The starting design is a nanobody of 122 residues, set against the guanine nucleotide exchange factor MSS4 by way of its CDR2 and CDR3 loops. Every structure and binding outcome described here comes from computation, and none has been measured.

The target sequence: MENNQQSKESTDRSDLVSDDGKNSKSVVCQRCGSKVLCPGMAVFAEKELFLPSMRKKSGLSSTEGSVDGDTLTAHWFVDDMYTFENVGFTKDVGNIKYLICADCEIGPIGWHCLDDKKSFYVAVERVNHA

The starting nanobody: EVQLVESGGGLVQPGGSLTLSCAASGFTFSTYYMAWYRQAPGKKRELVAGITSRGRPHYMDSVKGRFTISRDNAKNSVYLQMNSLRAEDTAVYYCAATKGGKGVPEEYYKYWGQGTLVTVSS

Co-folded model of the target and the binder:
């Protein structure tokens, strides 16, 4: 049966990353399919970033003592906020705003430091590619 | 050229109602997050309400239950229905657009209108 979708357990990112290092497919919300980035609009980047665990309606409480989540290394890097098709933001956590789906608010799907307005990261594992 | 043109501002008594309109042109309106900001004299501009491209609204706490944001993609327009107006709602109201969504910092809005004045006074 040859209708297999590409398994996402694979570490081979060649079908996600084009020869120029950019996303070969649209980046979309895992829950509602809202488009976050069109093809070719982000650069693949490796950077260790902590993202809290995904939640149905993302919002970080400042009263959470120990926040579970993942340190993720594979990201789509964007250097211009206006490159996004659609993206939401959490409240500030220190100098960080996490990214969320603008339509269904699931996330965090990404990471943004408020001190660096030209750096936005969308975690490859937290989105779908279509 | 991108334009956002607000209208519908004016003088209204406390407890009254107004509808603001914002007509958009020069971009693909249906894919943008649209918002209303307001600025009272001597104060920082603040988010009042926003609406996603798919029509999901968001409001600041002080206007919830009194204001309703809506959009009409066929007319490239966003609206703010303001009911139960209070003196503290007096401000210049601005229409704004971004590719962001809820929680987007004000500085990341790409397009802004010129504003329409709302005065709530007895």
């Amino acid at each position: 049966m040859e209708n297999n979708q590409q398994s996402k357990e694979s570490t081979d990112r060649s079908d996600l990353v084009s020869d120029d290092g950019k996303n070969s497919k649209s980046v979309v919300c895992q829950r509602c399919g809202s488009k976050v980035l069109c093809p070719g609009m982000a650069v693949f980047a490796e950077k260790e970033l902590f993202l809290p665990s995904m939640r149905k309606k993302s919002g970080l409480s400042s009263t959470e003592g120990s926040v579970d989540g993942d340190t993720l290394t594979a990201h789509w890097f964007v250097d211009d906020m206006y490159t996004f098709e659609n993206v939401g933001f959490t409240k500030d956590v220190g100098n960080i705003k996490y990214l969320i789906c603008a339509d269904c608010e699931i996330g965090p799907i990404g990471w943004h430091c408020l001190d660096d307005k030209k750096s936005f990261y969308v975690a490859v594992e937290r989105v779908n590619h279509a | 050229e991108v334009q956002l043109v607000e209208s519908g501002g004016g003088l209204v008594q406390p407890g009254g109602s107004l509808t603001l309109s914002c007509a958009a042109s020069g971009f693909t309106f249906s894919t943008y997050y649209m918002a209303w900001y307001r600025q009272a004299p001597g104060k920082k501009r603040e988010l009042v309400a926003g609406i996603t491209s798919r029509g999901r609204p968001h409001y600041m706490d002080s206007v919830k239950g009194r204001f309703t944001i809506s959009r009409d993609n066929a007319k490239n327009s966003v609206y703010l229905q303001m009911n139960s107006l209070r003196a503290e709602d007096t401000a210049v109201y601005y229409c704004a657009a971004t590719k962001g969504g809820k929680g987007v910092p004000e500085e990341y809005y790409k397009y802004w209108g010129q504003g329409t004045l709302v005065t709530v006074s007895s």

Residues are numbered sequentially along each chain, not by an antibody scheme. In CDR2, Arg54 forms a salt bridge with target Asp103, while Arg56 and His58 reach target Glu105. In CDR3, Lys99, Lys102 and Glu107 pair with the opposite charges of target Glu85, Glu105 and Lys117, respectively. The loop's backbone hydrogen bonds to that of target Val87 and Phe89, and Val104 and Pro105 rest against that phenylalanine. Further along, Tyr108 lies among target Met81, His112, Lys117 and Phe120, and Tyr109 and Lys110 meet target Tyr82.

Each trial makes one substitution in the parent, the best nanobody so far.

How is binding affected by changing glycine 103 to valine in CDR3?

Prediction: Negatively, and by a wide margin. Valine keeps the glycine's backbone hydrogen bond to target Lys97 and adds contact with target Phe89 and Thr90. Next door, however, binder Lys102 loses its backbone bond to Phe89. A branched side chain may push the loop out of a shape that glycine adopts easily.

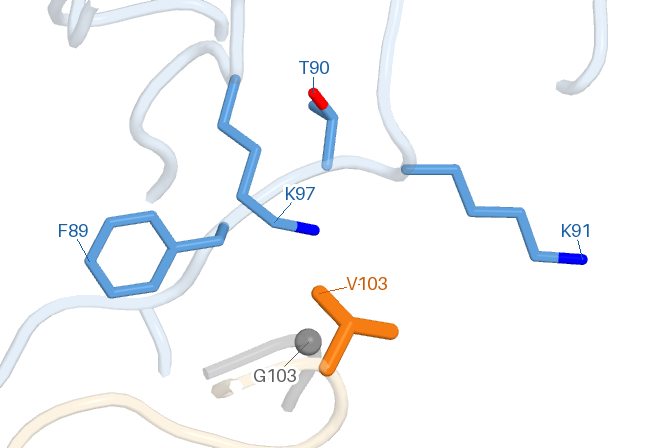
Glycine 103 to valine, with the old residue in gray, the new in orange, and target Phe89, Thr90, Lys91 and Lys97 in blue. Throughout, dashed lines are the polar contacts of just the one model drawn; a bond that most other predictions lack is treated as absent in the text.

What does changing tyrosine 109 to methionine, also in CDR3, do to binding?

Prediction: It enhances binding, and this design becomes the parent. Tyrosine makes a backbone hydrogen bond to target Tyr82, whereas methionine only grazes that residue. The contacts do not explain the gain.

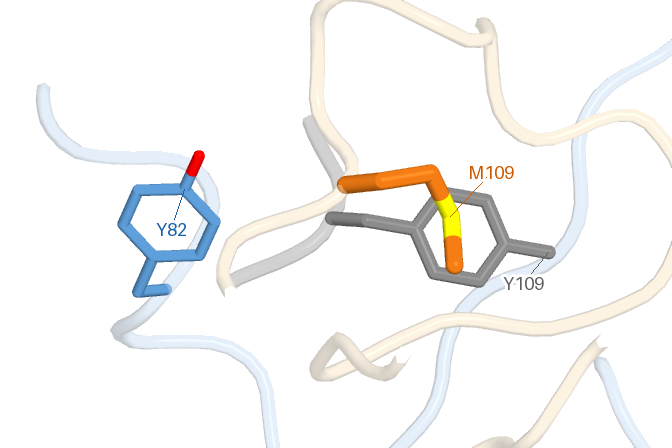
Tyrosine 109 to methionine, beside target Tyr82.

Could changing arginine 54 to aspartate in CDR2 weaken the interaction, or strengthen it?

Prediction: It likely weakens it a great deal. Arginine lies against target Ser34 and Asp103 and forms a salt bridge with the latter. Aspartate puts a negative charge beside that same carboxylate, so attraction probably turns into repulsion.

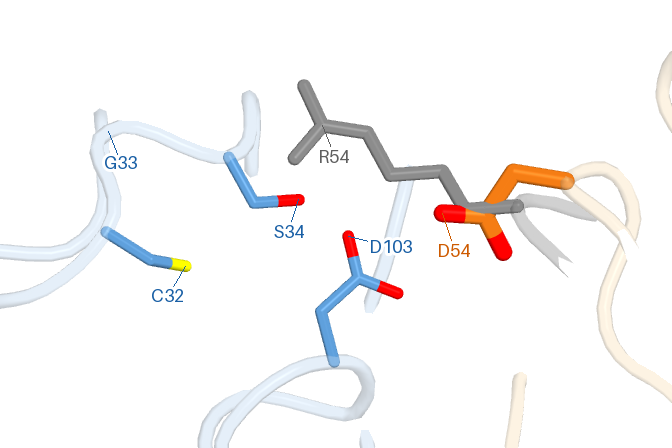
Arginine 54 to aspartate, with target Cys32, Gly33, Ser34 and Asp103.

Would changing threonine 98 to aspartate, early in CDR3, make the binder better?

Prediction: Probably not; it looks far worse. Threonine only brushes target Met81 and Tyr82. With aspartate, the nanobody cannot be placed reliably, so there are no new contacts to interpret. One possibility is that a charge here disturbs the base of the loop.

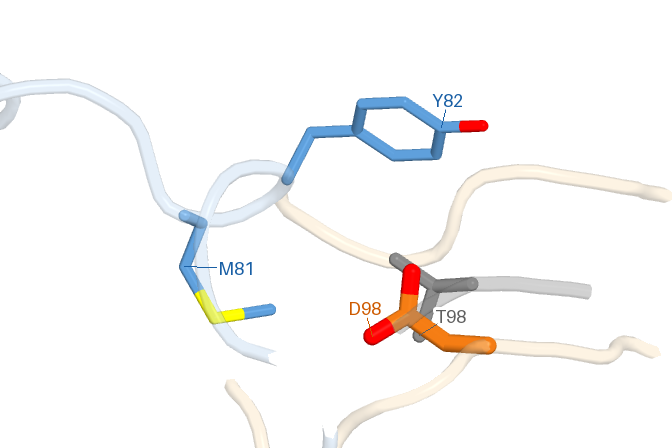
Threonine 98 to aspartate, near target Met81 and Tyr82.

What is the call on glycine 100 to glutamate in CDR3: keep, cut or indifferent?

Prediction: Cut; binding worsens sharply. Glycine sits in light contact with target Met81, Asn86, Val87 and Ala102, and the glutamate variant yields no trustworthy bound arrangement. A long, charged side chain plausibly finds neither room nor a partner in this partly nonpolar spot.

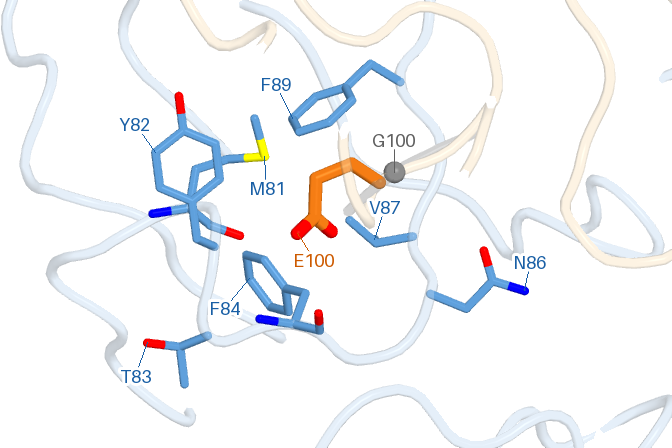
Glycine 100 to glutamate, with target residues including Met81, Asn86, Val87 and Phe89.

How would you characterise the impact of arginine 56 to asparagine, in CDR2, on the bound state?

Prediction: Its stability is about the same, and the parent stays. In this parent, Arg56 leans on target Asp103 and hydrogen bonds to its backbone, while asparagine scarcely reaches it. The backbone bond from binder Gly103 to target Lys97 also goes. Neither interaction seems essential, which is a reminder that a visible bond need not contribute much.

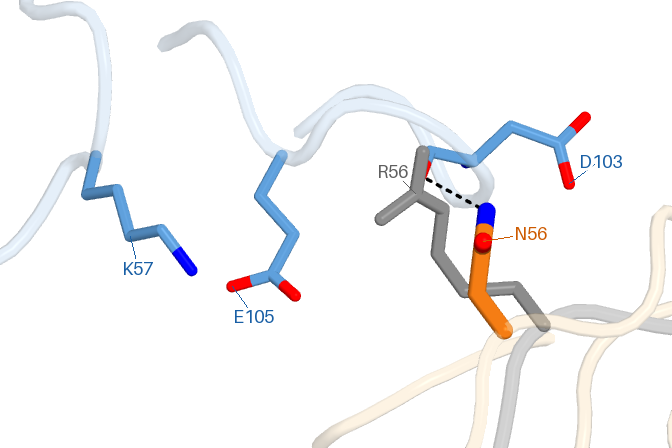
Arginine 56 to asparagine, with target Lys57, Asp103 and Glu105.

How is binding affected by changing valine 104 to glutamate in CDR3?

Prediction: Very negatively. Both side chains lie against target Phe89, but a carboxylate is a poor match for an aromatic face. The effects also spread: binder Tyr108 leaves target His112 and meets Phe89, binder Glu107 gains a backbone bond to target Tyr82, and binder Gly103 loses its bond to target Lys97. The nonpolar valine may help to hold the whole loop in position.

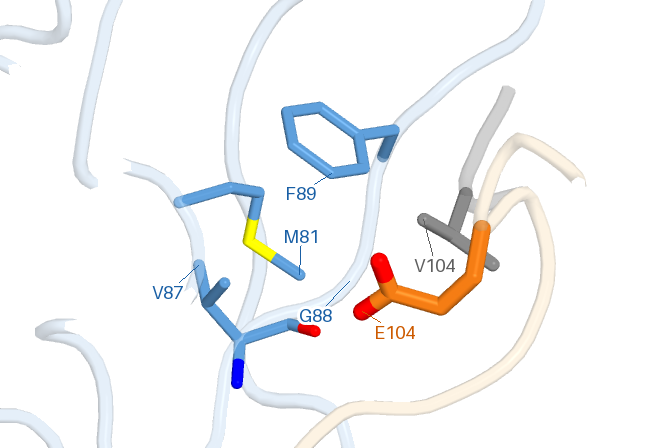
Valine 104 to glutamate, with target Met81, Val87, Gly88 and Phe89.

What does changing glycine 103 to lysine do to binding?

Prediction: It impairs binding. Lysine stretches along target Phe89, Thr90 and Lys91, and the backbone bond to target Lys97 is lost. Valine and lysine both add contact here and both do worse, which suggests that glycine's backbone freedom is worth more than extra surface.

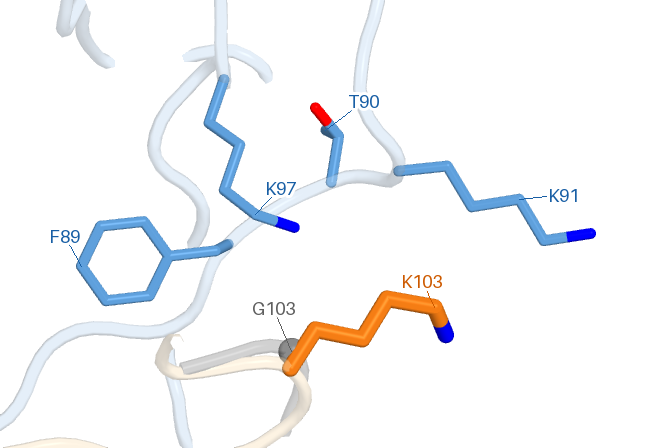
Glycine 103 to lysine, with target Phe89, Thr90, Lys91 and Lys97.

Could changing tyrosine 108 to glutamate in CDR3 strengthen the interaction, or weaken it?

Prediction: It likely weakens it severely. Tyrosine nestles among target Met81, His112, Lys117 and Phe120, with a hydrogen bond to His112 and a backbone bond to target Tyr82. Glutamate retains only the Met81 contact and that backbone bond, and binder Gly103 lets go of target Lys97. A flexible acid apparently cannot fill the space of the ring.

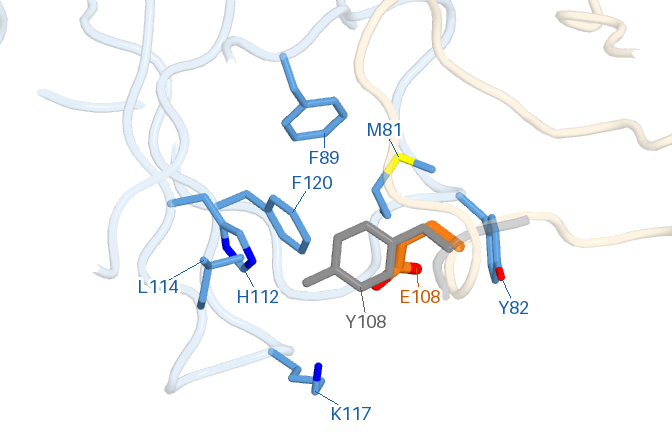
Tyrosine 108 to glutamate, with target residues including Met81, His112, Lys117 and Phe120.

Would changing tyrosine 108 to arginine make the binder better?

Prediction: Probably not; it looks much worse. Arginine keeps the links to target Met81 and Tyr82 and bonds to the backbone of target Lys117, but gives up target His112 and Phe120. Binder Arg54 gains a bond to the backbone of target Cys32, while binder Gly103 and Pro105 both leave target Lys97. With either charge faring badly, the missing ring is the likelier cause.

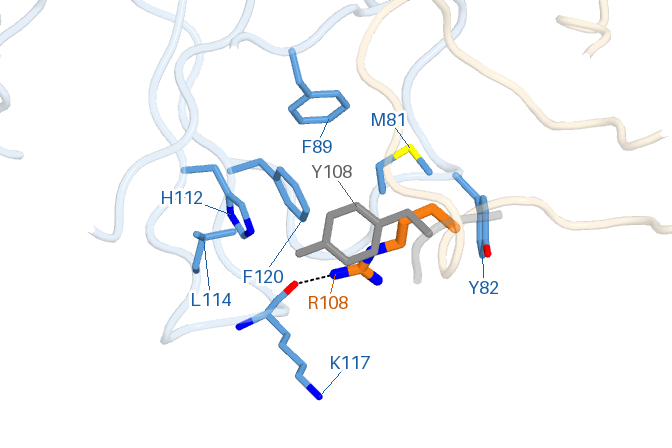
Tyrosine 108 to arginine, with target residues including Met81, Tyr82, His112 and Lys117.

Keep, cut or indifferent: what is the call on proline 105 to glutamine in CDR3?

Prediction: Cut; binding worsens. Proline touches target Phe89 and Lys97, and glutamine keeps only Lys97. Binder Gly103 loses its bond to that lysine, and binder Tyr108 no longer sits snugly against target His112 and Lys117. Proline's rigidity may help to aim the residues that follow it.

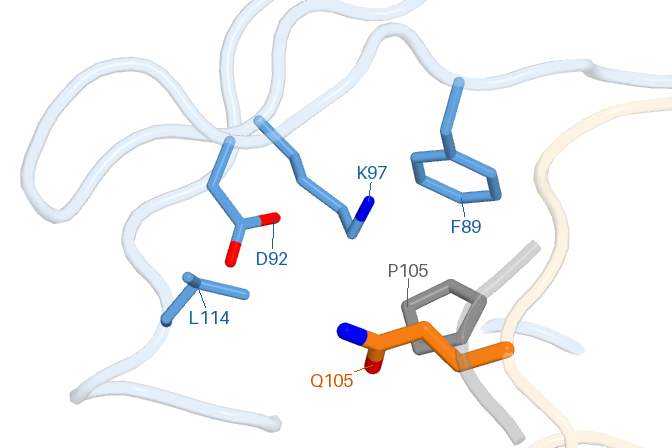
Proline 105 to glutamine, with target Phe89, Asp92, Lys97 and Leu114.

How would you characterise the impact of glycine 100 to leucine on the bound state?

Prediction: The bound state is strongly destabilised. Where glycine fits lightly beside target Met81 and Val87, leucine leaves the nanobody without a dependable placement. Since an uncharged side chain fares badly too, as glutamate does, bulk looks like the shared problem.

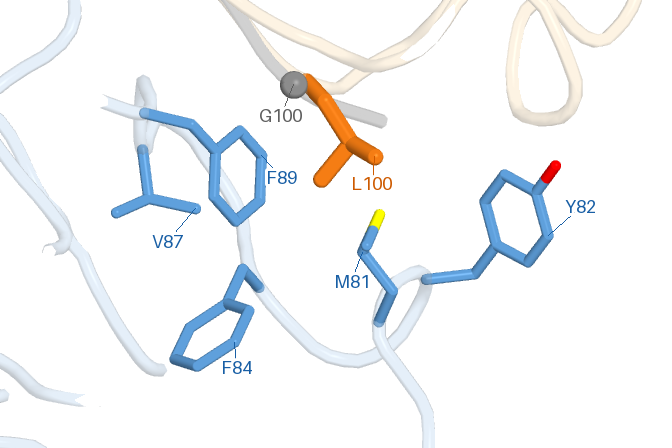
Glycine 100 to leucine, with target Met81, Tyr82, Phe84, Val87 and Phe89.

How is binding affected by changing tyrosine 108 to asparagine?

Prediction: Negatively, and heavily so. Asparagine holds on to target Met81 and the backbone bond to target Tyr82, but loses target His112, Lys117 and Phe120. A new contact between binder Arg56 and target Glu105 does not compensate. The amide can form hydrogen bonds, but seems too short to use them here.

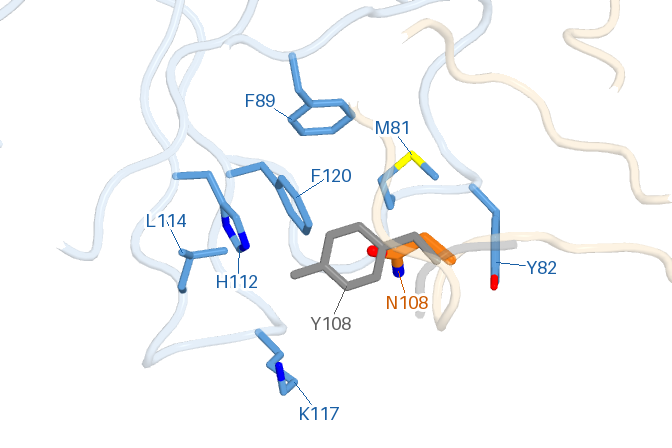
Tyrosine 108 to asparagine, with target residues including Met81, His112 and Phe120.

What does changing glycine 100 to alanine do to binding?

Prediction: It leaves binding essentially unchanged, and the parent keeps its glycine. Alanine skims target Met81, Asn86 and Val87 much as glycine does, dropping only a faint contact with target Ala102. This fits a size limit, with room for a methyl group but not for glutamate or leucine.

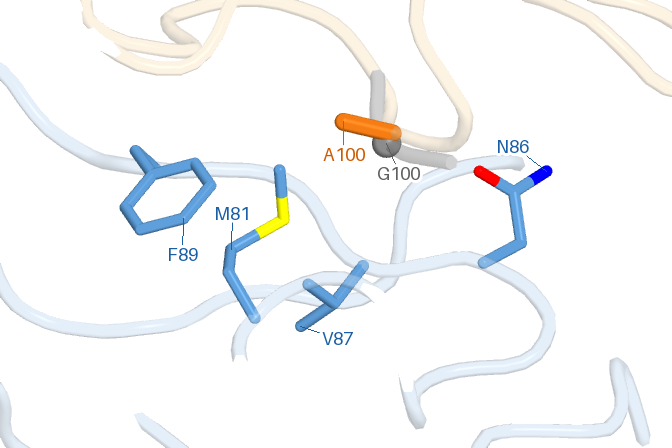
Glycine 100 to alanine, with target Met81, Asn86, Val87 and Phe89.

Could changing glycine 101 to serine in CDR3 shift the interaction either way?

Prediction: Yes, it likely weakens it. Serine preserves the backbone pairing with target Val87 and adds contact with target Ala102, so the contacts offer no clear cause. Perhaps this stretch of the loop needs a backbone geometry that favors glycine.

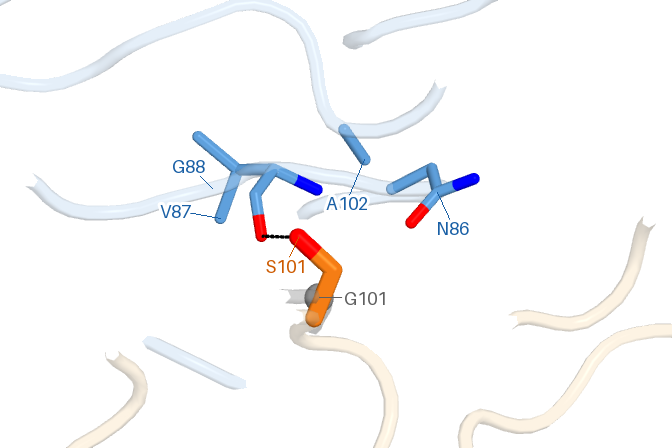
Glycine 101 to serine, with target Asn86, Val87, Gly88 and Ala102.

Would changing tyrosine 108 to glycine make the binder better?

Prediction: Probably not; it looks far worse. The tyrosine's close fit and hydrogen bonds give way to glancing contact with target Met81 and Tyr82. Binder Pro105 trades target Lys97 for Met81, and binder Gly103 loses its bond to that lysine. Removing the ring probably empties its niche and loosens the loop.

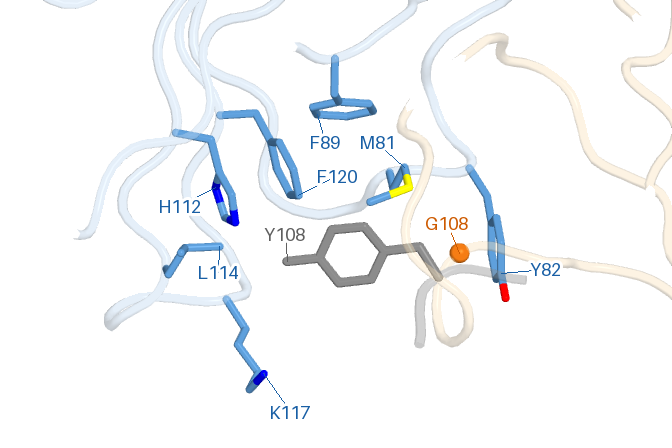
Tyrosine 108 to glycine, with target residues including Met81, Tyr82, His112 and Phe120.

What is the call on methionine 109 to isoleucine: keep, cut or indifferent?

Prediction: Keep; binding improves, and this design becomes the parent. Both residues make only slight contact with target Tyr82, so the interface does not account for the difference. The branched, less flexible isoleucine might steady the loop beside binder Tyr108, but that is conjecture.

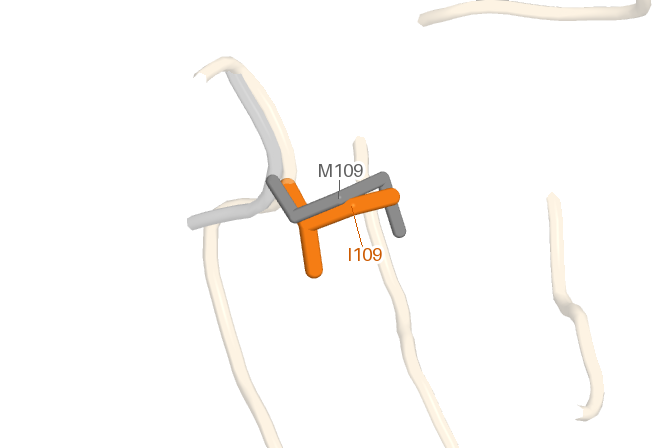
Methionine 109 to isoleucine, with no target residue close enough to be drawn.

How would you characterise the impact of tyrosine 108 to valine on the bound state?

Prediction: The bound state is destabilised. Valine still meets target Met81, Lys117 and Phe120, but loses target His112 and the backbone bond to target Tyr82. Binder Tyr32 and Ala97 pick up contacts with that tyrosine. In CDR2, Thr52 and Ser53 lose hydrogen bonds to target Asp103 and Asn86, and Arg56 leaves Asp103 for a salt bridge with target Glu105. A small nonpolar side chain seems to do only part of the ring's job.

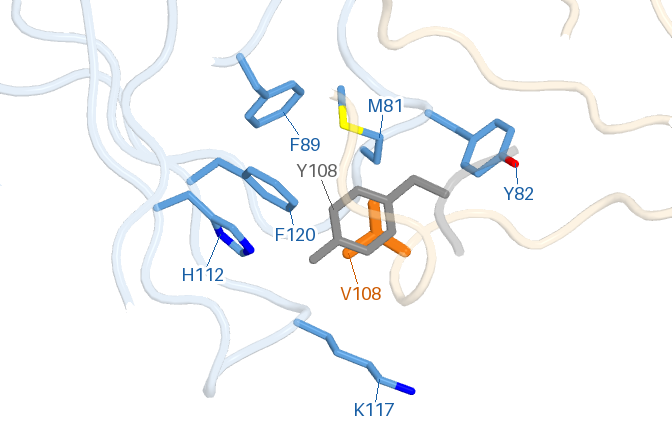
Tyrosine 108 to valine, with target residues including Met81, His112, Lys117 and Phe120.

The best design overall differs from the start only by tyrosine 109 to isoleucine, reached by way of methionine. It is predicted to bind far better than the starting nanobody, and its interface is modelled with confidence.

The final sequence: EVQLVESGGGLVQPGGSLTLSCAASGFTFSTYYMAWYRQAPGKKRELVAGITSRGRPHYMDSVKGRFTISRDNAKNSVYLQMNSLRAEDTAVYYCAATKGGKGVPEEYIKYWGQGTLVTVSS

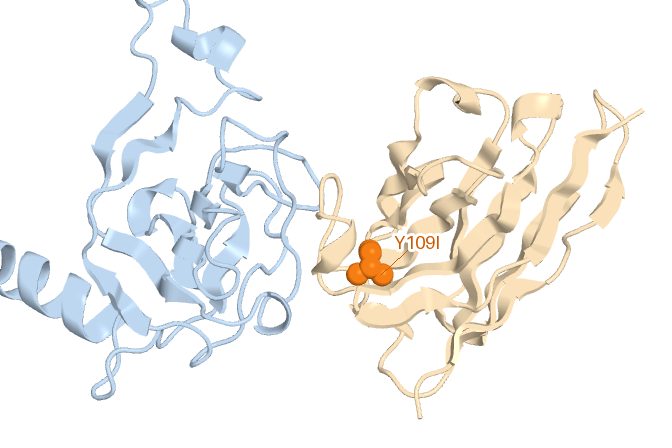
The whole final complex, with the target in pale blue, the binder in pale orange and the side chain of binder Ile109 as orange spheres.

So what does MSS4 want from a binder? The predictions favor a CDR3 whose backbone pairs with target Val87 and Phe89, with glycine at binder positions 101 and 103 and glycine or alanine at 100. They favor nonpolar Val104 and Pro105 against target Phe89, and a tyrosine at 108 that lies among target Met81, Lys117 and Phe120 while bonding to target His112. At binder position 109 they prefer isoleucine to methionine, and methionine to tyrosine, for reasons the contacts leave open.

Around this core, the predictions favor a positive charge at binder position 54, facing target Asp103, while position 56 tolerates asparagine. The salt bridges of binder Lys99, Lys102 and Glu107 persist, though no trial tests them. On this computed evidence, the things to avoid in the binder are acidic residues at 54, 98 and 104, bulk at 100, added side chains at 101 and 103, and the loss of Pro105 or Tyr108.